# Tuning a nanobody against a Paenibacillus acetyltransferase

The target, a Paenibacillus acetyltransferase: MRFVIEEDRGAFIFEDEKSRKRIGLIMYSIVNRDGIFPWKTIFHELERSLFQEDGRFVEIFQLWVAPEYRRSGIATKLKLKLEELAKTNDVNLIYTHTEEKNKHVIELNEKLGYRIVRRGPIWDEIVRVSLIKQLQ

The starting nanobody, numbered sequentially along its chain: QVQLQESGGGLVQAGGSLRLSCAASGSLIFLYAMGWYRQAPGKEREFVAGIKWDGSTYYADSVKGRFTISRDNDTVYLQMNSLKPEDTAVYYCAALFRDYLSPNVLADYWGQGTQVTVSS

Structure prediction before any mutation:
């Protein structure tokens, strides 16, 4: 698993050792709930008390696993690695969203300790489920 | 930190072609959504074309079928065919650490712009 970072943003990448083919990745940013966002978000719709005092949290905005590796535990490994990173950075909240129809993704997140905090459109008409996980 | 540098602009007759290039730097640049915006005199900057980290592409309606965006490592290209005088603008390379560029013109990084002038 390869980790790449640039300040408050980064990715964990699974690659096949032989081919160097990317088989899974998770992209994140450390963002501030109290900030101004150049893209459409719903962070200000969430209760401020959900966020730590300095407002920082981890946003997952891309989680991808190659079709032939789906249900192999790669998505779980990537999310757990990101939890490690969040703890190392003194961040205690992770945010993610997915389309409402993605039942398997929602169930996976719930098994991993995420809970639903919002349902609705964000930047287009597609209804999305927003989930958070509070870290110890 | 990302640096973007455009090239390939110029003067061309209507119906002609140009190819714009954007050289991009940064350790995470391969994960950025990248693309092109343009701004004509007296108008707001508008989205032209974008390319995701996985190579998938998307276009403004006004350029579909005429423009092609492509990506080779850390360089992004815009092939512009069948150019019209209305395509005259400064073209800006853009990068955003998200899964796509927004038509609402707020990228993380911008190039300096390159002038494209299409004469009738």
């Amino acid at each position: 698993m390869r980790f790449v970072i640039e300040e408050d943003r980064g990715a964990f990448i699974f690659e096949d050792e032989k081919s160097r083919k990317r088989i899974g990745l998770i992209m994140y940013s450390i963002v501030n709930r109290d900030g101004i966002f150049p893209w459409k978000t719903i962070f200000h719709e969430l209760e401020r008390s959900l966020f730590q005092e300095d407002g920082r949290f981890v946003e997952i905005f891309q989680l991808w696993v190659a079709p032939e590796y789906r249900r192999s535990g790669i998505a779980t490994k990537l999310k757990l690695k990101l939890e490690e990173l969040a703890k190392t950075n003194d961040v205690n909240l992770i945010y993610t969203h997915t389309e409402e129809k993605n039942k398997h993704v929602i169930e996976l997140n719930e098994k991993l300790g995420y809970r639903i905090v919002r349902r609705g459109p964000i930047w287009d008409e597609i209804v999305r489920v927003s989930l958070i996980k509070q870290l110890q | 930190q990302v640096q973007l540098q455009e090239s390939g602009g110029g003067l061309v007759q209507a119906g002609g072609s140009l190819r714009l290039s954007c050289a991009a730097s940064g350790s995470l640049i391969f994960l950025y959504a990248m693309g092109w915006y343009r701004q004509a005199p007296g108008k707001e900057r508008e989205f032209v074309a974008g390319i995701k980290w996985d190579g998938s592409t998307y276009y403004a309606d006004s350029v579909k079928g005429r423009f092609t965006i492509s990506r080779d490592n850390d360089t992004v290209y815009l092939q512009m065919n069948s150019l019209k005088p209305e395509d005259t603008a400064v073209y800006y390379c853009a990068a955003l650490f998200r899964d796509y560029l927004s038509p609402n013109v707020l990228a993380d990084y911008w190039g300096q712009g390159t002038q494209v002038t299409v004469s009738s």

Every structure and binding effect here is a computer prediction, not a measurement.

## Candidate 1: L31I, R98Q and Y100W

The binder's Leu31, in CDR1, rests on the target's Met27. In CDR3, Arg98 lies against the target's Trp39 and Phe61 and forms a salt bridge with Glu59, while Tyr100 packs against and hydrogen-bonds to the target's Trp123.

Applied to the starting design, these swaps are predicted to strongly disfavor binding. No reliable complex emerges. Losing the salt bridge could hurt, as could either change of shape, but their effects cannot be separated.

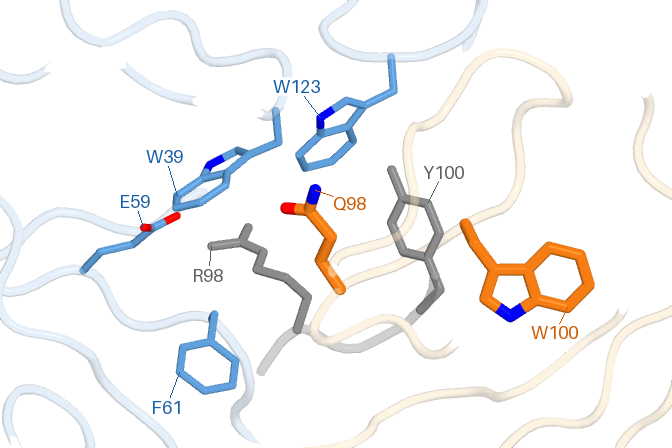
R98Q and Y100W beside the target's Trp39, Glu59, Phe61 and Trp123, with old side chains in gray, new ones in orange and target residues in blue. Throughout, dashed lines are the polar contacts of just the one model drawn; the description keeps to bonds found in a majority of the models.

## Candidate 2: F97D

The binder's Phe97, in CDR3, sits on the target's strands, touching Arg9, Gly10, Met27 and Phe61.

The short version for F97D: likely much worse binding. The nanobody finds no convincing position. Aspartate might seem a good partner for the target's Arg9, but it probably cannot replace a broad ring on this largely nonpolar patch, and burying a charge is costly.

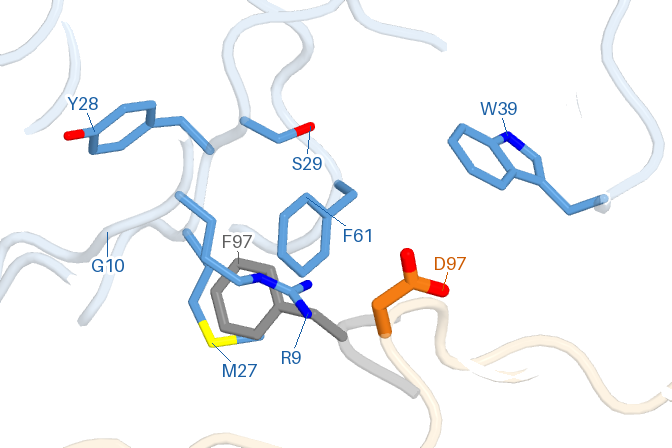
F97D among target residues including Arg9, Gly10, Met27 and Phe61.

## Candidate 3: D99E

The binder's Asp99, also in CDR3, only grazes the target's Phe61 and Gln62.

D99E is predicted to be favorable for binding, and it joins the best design so far. Glutamate keeps the charge and adds a carbon of reach, yet it brushes the same residues just as lightly. The extra length may help, though the contacts do not explain the gain.

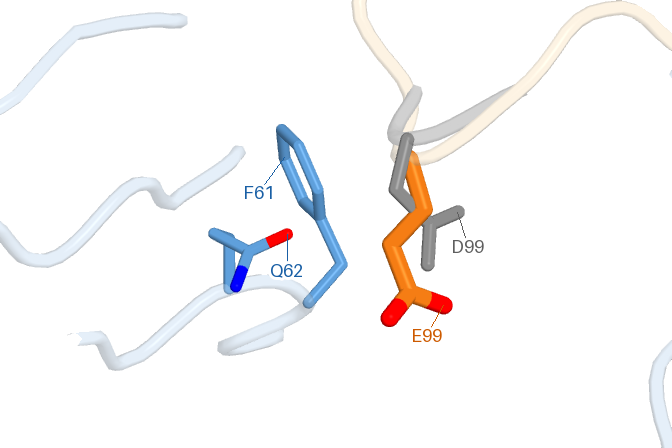
D99E next to the target's Phe61 and Gln62.

## Candidate 4: L31K

This swap changes only the binder's Leu31, the CDR1 residue leaning on the target's Met27.

Predicted binding to the target after L31K: sharply reduced. There is no trustworthy pose to inspect. Lysine carries a charged tip that needs water or a polar partner, so it is probably a poor match for the greasy spot leucine occupies.

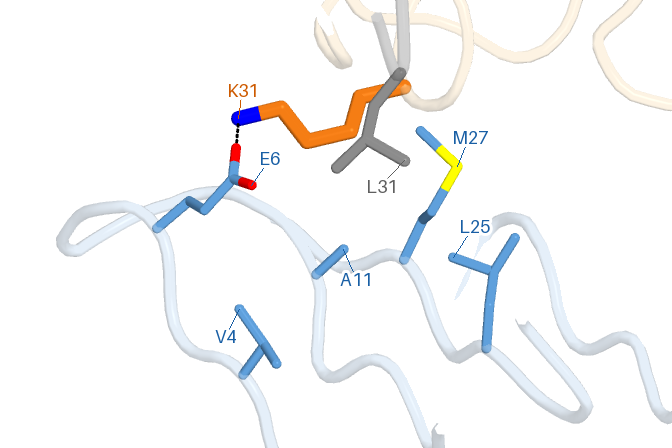
L31K with the target's Val4, Glu6, Ala11, Leu25 and Met27.

## Candidate 5: Y58K, L96H and S102L

The binder's Tyr58 in CDR2 and Leu96 in CDR3 have no lasting contact with the target. Its Ser102, further along CDR3, skims the target's Pro38.

Applied to the best design so far, the trio is predicted to disfavor binding. None of the new side chains engages the target, but their neighbors rearrange. The binder's Arg98 gains a hydrogen bond to the target's Ser29, and its Glu99 gains one to Gln62. The binder's Tyr100 switches its hydrogen bond from the target's Trp123 to Trp39. These changes do not account for the decline, and no single swap can be blamed.

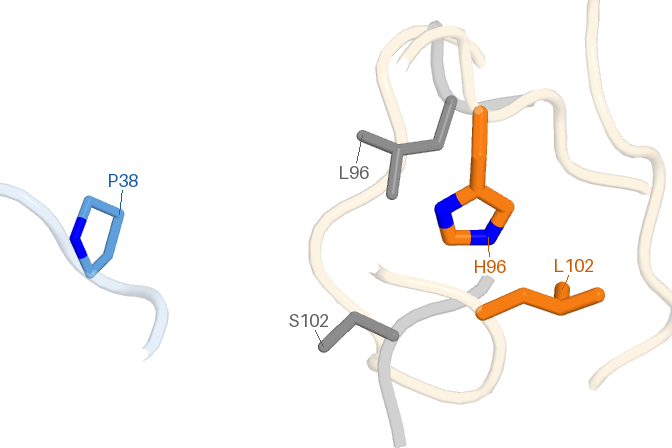
S102L and L96H, with the target's Pro38.

## Candidate 6: L28T, S102L and P103G

The binder's Leu28, in CDR1, lies across the target's Val4, Ile5, Glu6 and Arg9. In CDR3, Ser102 lightly touches the target's Pro38, and Pro103 has no steady partner.

The short version for these swaps: likely better binding. All three are carried forward, and the nanobody settles into a shifted pose. Its Thr28 packs on the target's Val4 and Glu6 and hydrogen-bonds to Glu6. Its Leu31 leaves the target's Met27 for Val4, Ala11 and Ile13, while its Tyr100 loses the hydrogen bond to Trp123.

The binder's Leu102 and Gly103 make no steady contact. Threonine's hydroxyl may suit the acidic neighbor, and glycine may let CDR3 relax, but the credit belongs to the set.

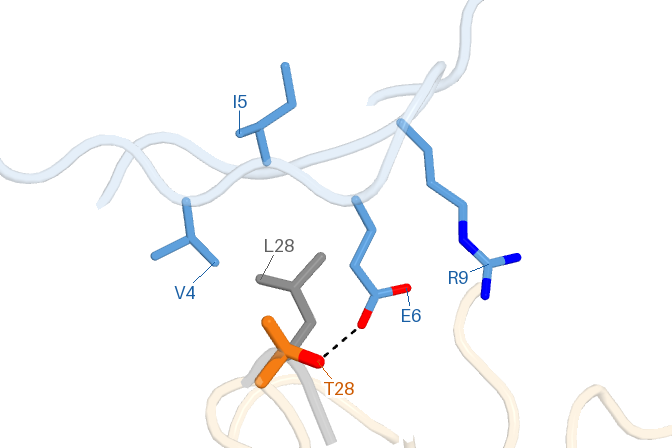
L28T against the target's Val4, Ile5, Glu6 and Arg9.

## Candidate 7: W53V

The binder's Trp53, in CDR2, now spreads over the target's Arg22, Leu25 and Trp64.

W53V is predicted to be highly unfavorable for binding. Valine keeps no steady hold on the target, and the binder's Tyr32 stops packing on the target's Glu6. Valine is hydrophobic too, so what is missing is probably the reach and flat surface of tryptophan's rings.

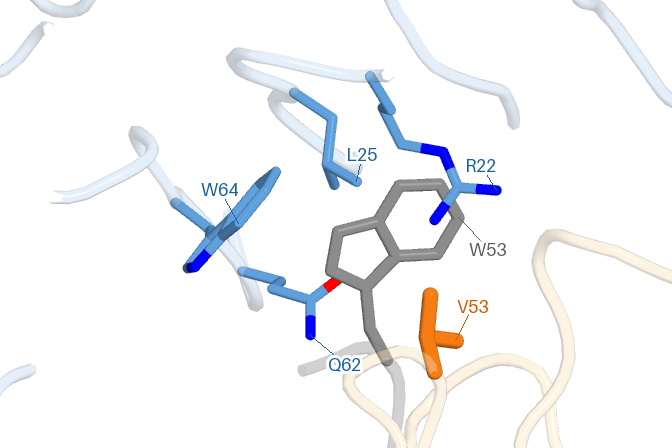
W53V near the target's Arg22, Leu25, Gln62 and Trp64.

## Candidate 8: Y32F, W53R and Y100F

The binder's Tyr32, in CDR1, hydrogen-bonds to the target's Glu6 and Arg9, and its Trp53 covers Arg22, Leu25 and Trp64. The binder's Tyr100 now hydrogen-bonds to the target's Trp39 and Glu59 and packs against Glu59, Phe61, His97 and Trp123.

Predicted binding to the target after these swaps: greatly reduced. Neither phenylalanine stays in contact. The binder's Arg53 moves to the target's Met27 and Gln62, and its Tyr109 picks up a hydrogen bond to Glu6, but its Thr28, Leu31 and Glu99 all lose contacts. The tyrosine hydroxyls may be anchors, although removing the tryptophan at the same time clouds that reading.

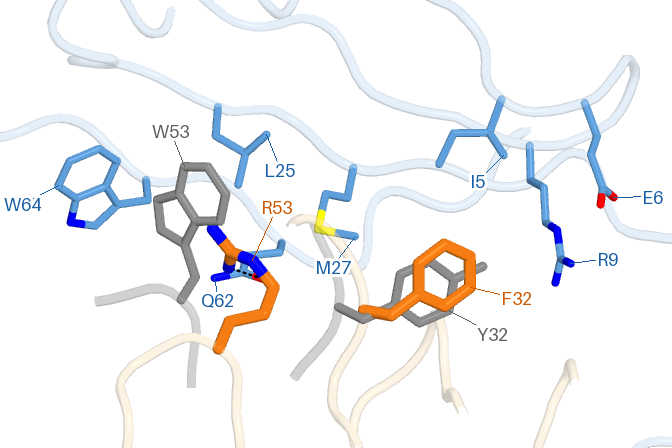
W53R and Y32F, with target residues including Glu6, Arg9, Leu25, Met27, Gln62 and Trp64.

## Candidate 9: L96H

The binder's Leu96, near the start of CDR3, has no steady contact with the target.

Applied to the best design so far, L96H is predicted to favor binding, and it is kept. Histidine makes no steady contact either, but the binder's Leu31 regains the target's Met27. The benefit is probably indirect, perhaps through how the loops sit. This swap was also part of the unsuccessful candidate 5, a reminder that a group's result need not apply to each member.

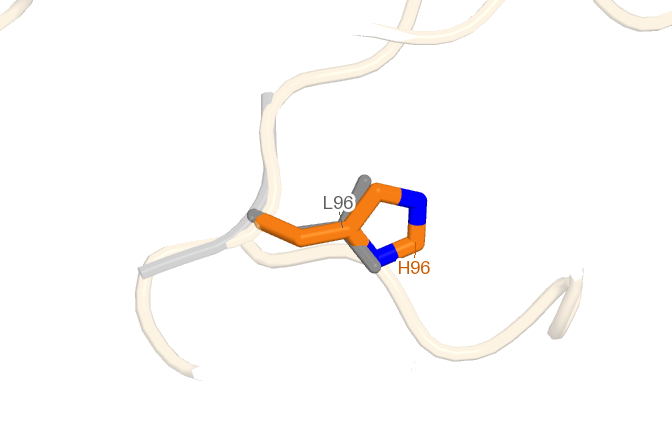
L96H, with no target residue near enough to be drawn.

## Candidate 10: T28G, W53G and F97I

These swaps span all three binder loops. Thr28 holds the target's Val4 and Glu6, Trp53 covers its Arg22, Leu25 and Trp64, and Phe97 rests on its Arg9, Gly10, Met27 and Phe61.

The short version for this set: likely far worse binding. No dependable pose is found. The glycines remove side chains outright, and isoleucine replaces a flat ring with a smaller, branched shape. Too much contact surface probably disappears at once, though each swap's share is unknown.

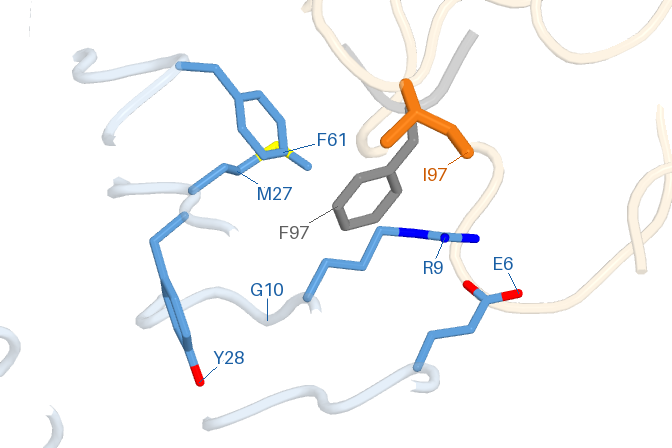
F97I among target residues including Arg9, Gly10, Met27 and Phe61.

## Candidate 11: L106Y

The binder's Leu106, in CDR3, packs against Pro38 and Trp39 in a target loop.

L106Y is predicted to be neutral for binding, so leucine stays. Tyrosine touches the same residues, suggesting that this spot accepts either side chain without rewarding the larger one. The binder's Arg98 also ends up near the target's Arg9, and that pairing of positive charges could offset any benefit.

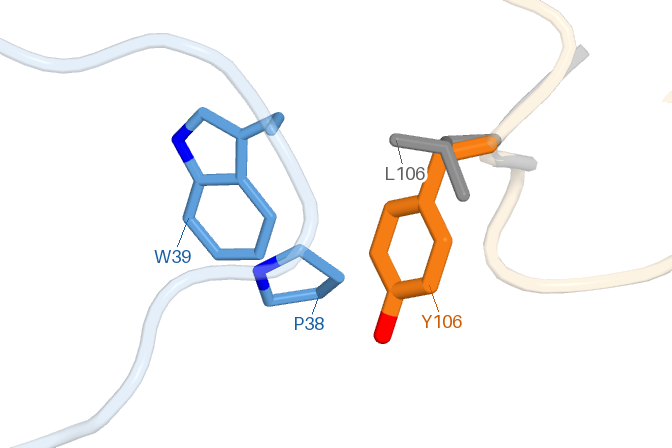
L106Y beside the target's Pro38 and Trp39.

## Candidate 12: Y32N, D54G and D108R

The binder's Tyr32 hydrogen-bonds to the target's Glu6 and Arg9. Its Asp54, in CDR2, packs on the target's Trp64, and its Asp108, in CDR3, forms a salt bridge with Arg9.

Predicted binding to the target after these swaps: much reduced. The pose shifts, taking the binder's Asn32 to the target's Phe61 and Gln62 and leaving its Gly54 scarcely touching Trp64. The binder's Ile29 and Phe30 find new contacts, but its Thr28 lets go of the target's Val4 and Glu6.

The binder's Arg108 now sits close to the target's Arg9. Turning attraction into repulsion is a plausible cost, though it is not tested alone.

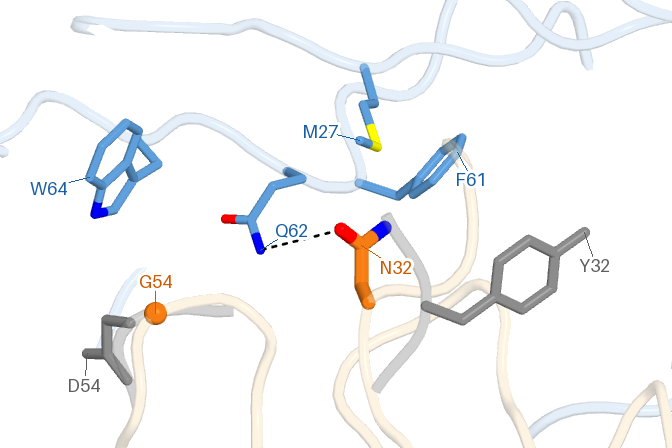
Y32N and D54G with the target's Met27, Phe61, Gln62 and Trp64, the old binder overlaid on the new pose.

## Candidate 13: F30Y, F97V and R98Y

The binder's Phe30, in CDR1, touches the target's Arg2, Ile13 and Arg22, and its Phe97 covers the patch around Met27. Its Arg98 pairs with the target's Glu59, hydrogen-bonds to Ser29 and lies against Trp39 and Phe61.

Applied to the best design so far, this combination is predicted to heavily disfavor binding. It yields no credible complex. Valine offers less surface than phenylalanine, and tyrosine cannot supply arginine's charge. Either could contribute, and so far every candidate that alters the binder's Phe97 or Arg98 has left the pose uncertain.

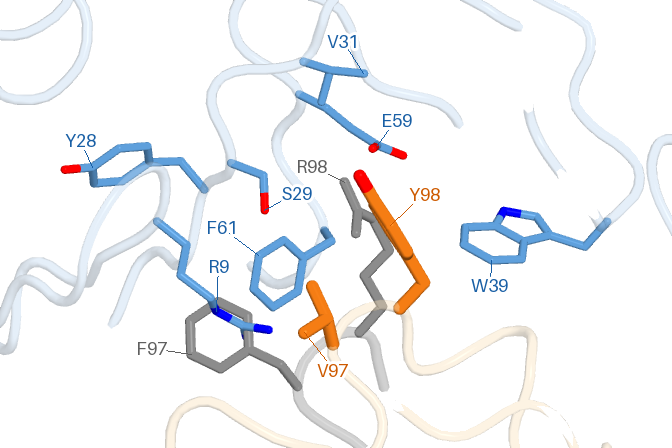
R98Y and F97V amid target residues including Arg9, Ser29, Trp39, Glu59 and Phe61.

## Candidate 14: Y100L

The binder's Tyr100 nestles among the target's Trp39, Glu59, Phe61, His97 and Trp123, hydrogen-bonding to Trp39 and Glu59.

The short version for Y100L: likely a large loss of binding. Leucine makes no steady contact, and the disruption spreads. The binder's Leu31, Asp54 and Arg98 lose their respective contacts with the target's Met27, Trp64 and Ser29. Hydrophobic bulk alone seems insufficient for a site that offers both aromatic packing and polar partners.

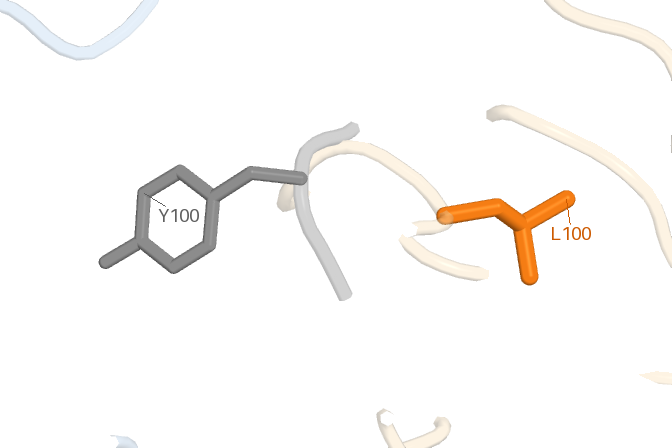
Y100L with the old binder overlaid on the new pose and no target residue close enough to draw.

## Candidate 15: W53V

This swap returns, now in a binder carrying His96. Beforehand, its Trp53 still covers the target's Arg22, Leu25 and Trp64.

W53V is predicted to be unfavorable for binding here, though less severely than in candidate 7. Valine only brushes the target's Leu25 and Gln62. In both backgrounds, it appears too small to span the surface that tryptophan covers.

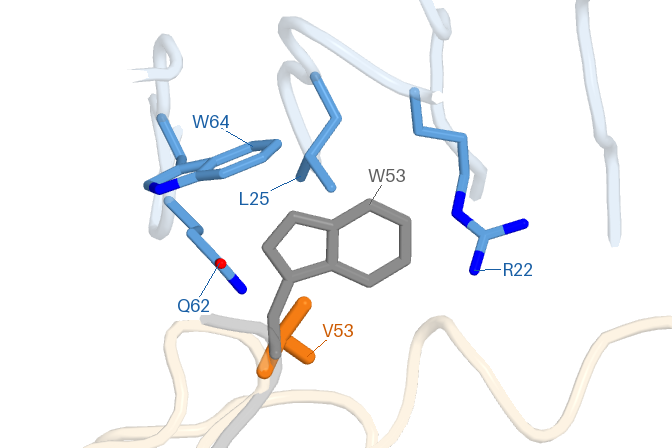
W53V with the target's Arg22, Leu25, Gln62 and Trp64.

## Candidate 16: Y32Q

Here the binder's Tyr32, with its hydrogen bonds to the target's Glu6 and Arg9, is changed alone.

Predicted binding to the target after Y32Q: steeply reduced. The pose shifts, and glutamine lands on the target's Met27, Phe61 and Gln62, hydrogen-bonding to the last. The binder's Ser27, Ile29 and Phe30 gain contacts, but its Thr28 again releases the target's Val4 and Glu6.

This echoes the asparagine in candidate 12. Tyrosine's rigid ring probably holds its hydroxyl where it can keep CDR1 aligned, something neither amide nor phenylalanine seems to reproduce.

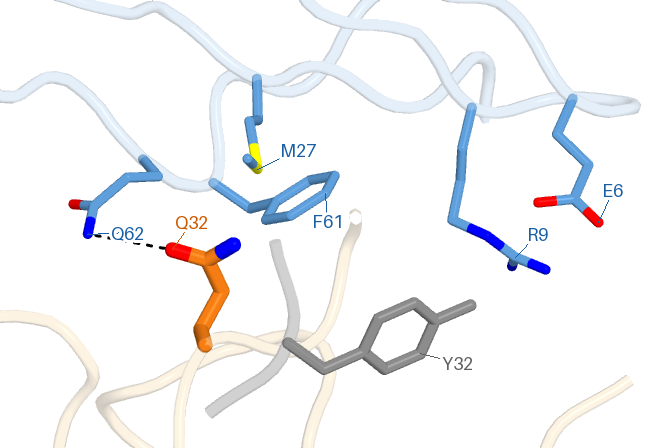
Y32Q with the target's Glu6, Arg9, Met27, Phe61 and Gln62.

## Candidate 17: Y100D

The binder's Tyr100 again starts out hydrogen-bonded to the target's Trp39 and Glu59, with Phe61, His97 and Trp123 around its ring.

Applied to the best design so far, Y100D is predicted to disfavor binding. Aspartate makes no steady contact, and the binder's Arg98 loses its hydrogen bond to the target's Ser29. Like leucine, aspartate probably lacks the reach to fill this site, and the target's Glu59 may repel it. The contacts do not settle why the penalty is milder than leucine's.

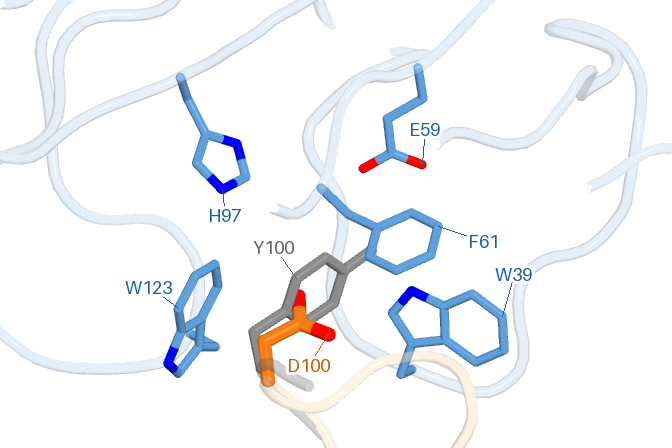
Y100D with the target's Trp39, Glu59, Phe61, His97 and Trp123.

## Candidate 18: F30Y

The binder's Phe30 packs against the target's Arg2, Ile13 and Arg22.

The short version for F30Y: likely no change in binding, so phenylalanine stays. Tyrosine keeps the target's Ile13 and hydrogen-bonds to Arg2, but no longer packs on either arginine, which looks like an even trade. This suggests that the trouble in candidate 13 came mainly from its CDR3 swaps.

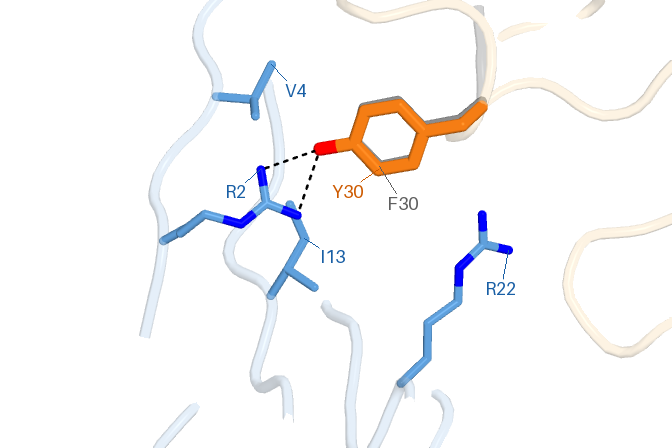
F30Y beside the target's Arg2, Val4, Ile13 and Arg22.

## The best design

Candidate 9 is the best overall, carrying L28T, L96H, D99E, S102L and P103G. It is predicted to bind far better than the starting nanobody, with a confidently modelled interface.

Its sequence: QVQLQESGGGLVQAGGSLRLSCAASGSTIFLYAMGWYRQAPGKEREFVAGIKWDGSTYYADSVKGRFTISRDNDTVYLQMNSLKPEDTAVYYCAAHFREYLLGNVLADYWGQGTQVTVSS

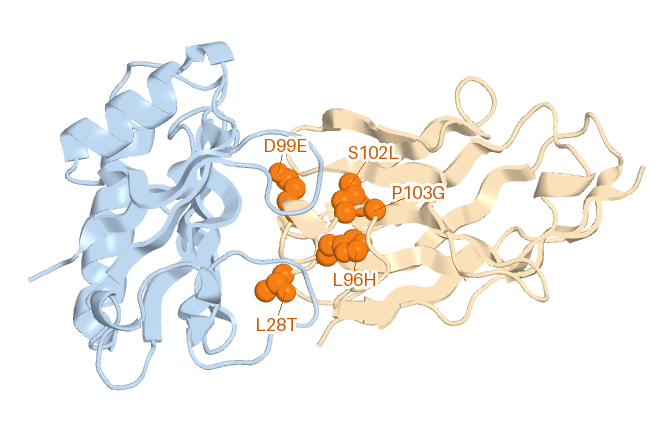
The final complex, with the target in pale blue, the binder in pale orange and side chains that differ from the start as orange spheres.

## What this target wants

The predictions favor aromatic side chains at four binder positions. Tyr32 supplies hydrogen bonds to the target's Glu6 and Arg9, and Trp53 spans its Arg22, Leu25 and Trp64. Phe97 covers the target's strands around Met27 and Phe61, while Tyr100 combines ring packing with hydrogen bonds to its Trp39 and Glu59.

Around these, the predictions favor a hydrophobic Leu31 on the binder and a Glu99, which in the final model hydrogen-bonds to the target's Gln62. The binder's Arg98 and Asp108 complement the target's Glu59 and Arg9, and its Thr28 hydrogen-bonds to Glu6, though these three are only ever swapped in groups. Binder position 30 accepts phenylalanine or tyrosine, position 106 accepts leucine or tyrosine, and His96 seems to help indirectly.

The predictions argue against shrinking the four key aromatics, putting lysine at binder position 31 or aspartate at 97, and, more tentatively, facing the target's Arg9 with another positive charge.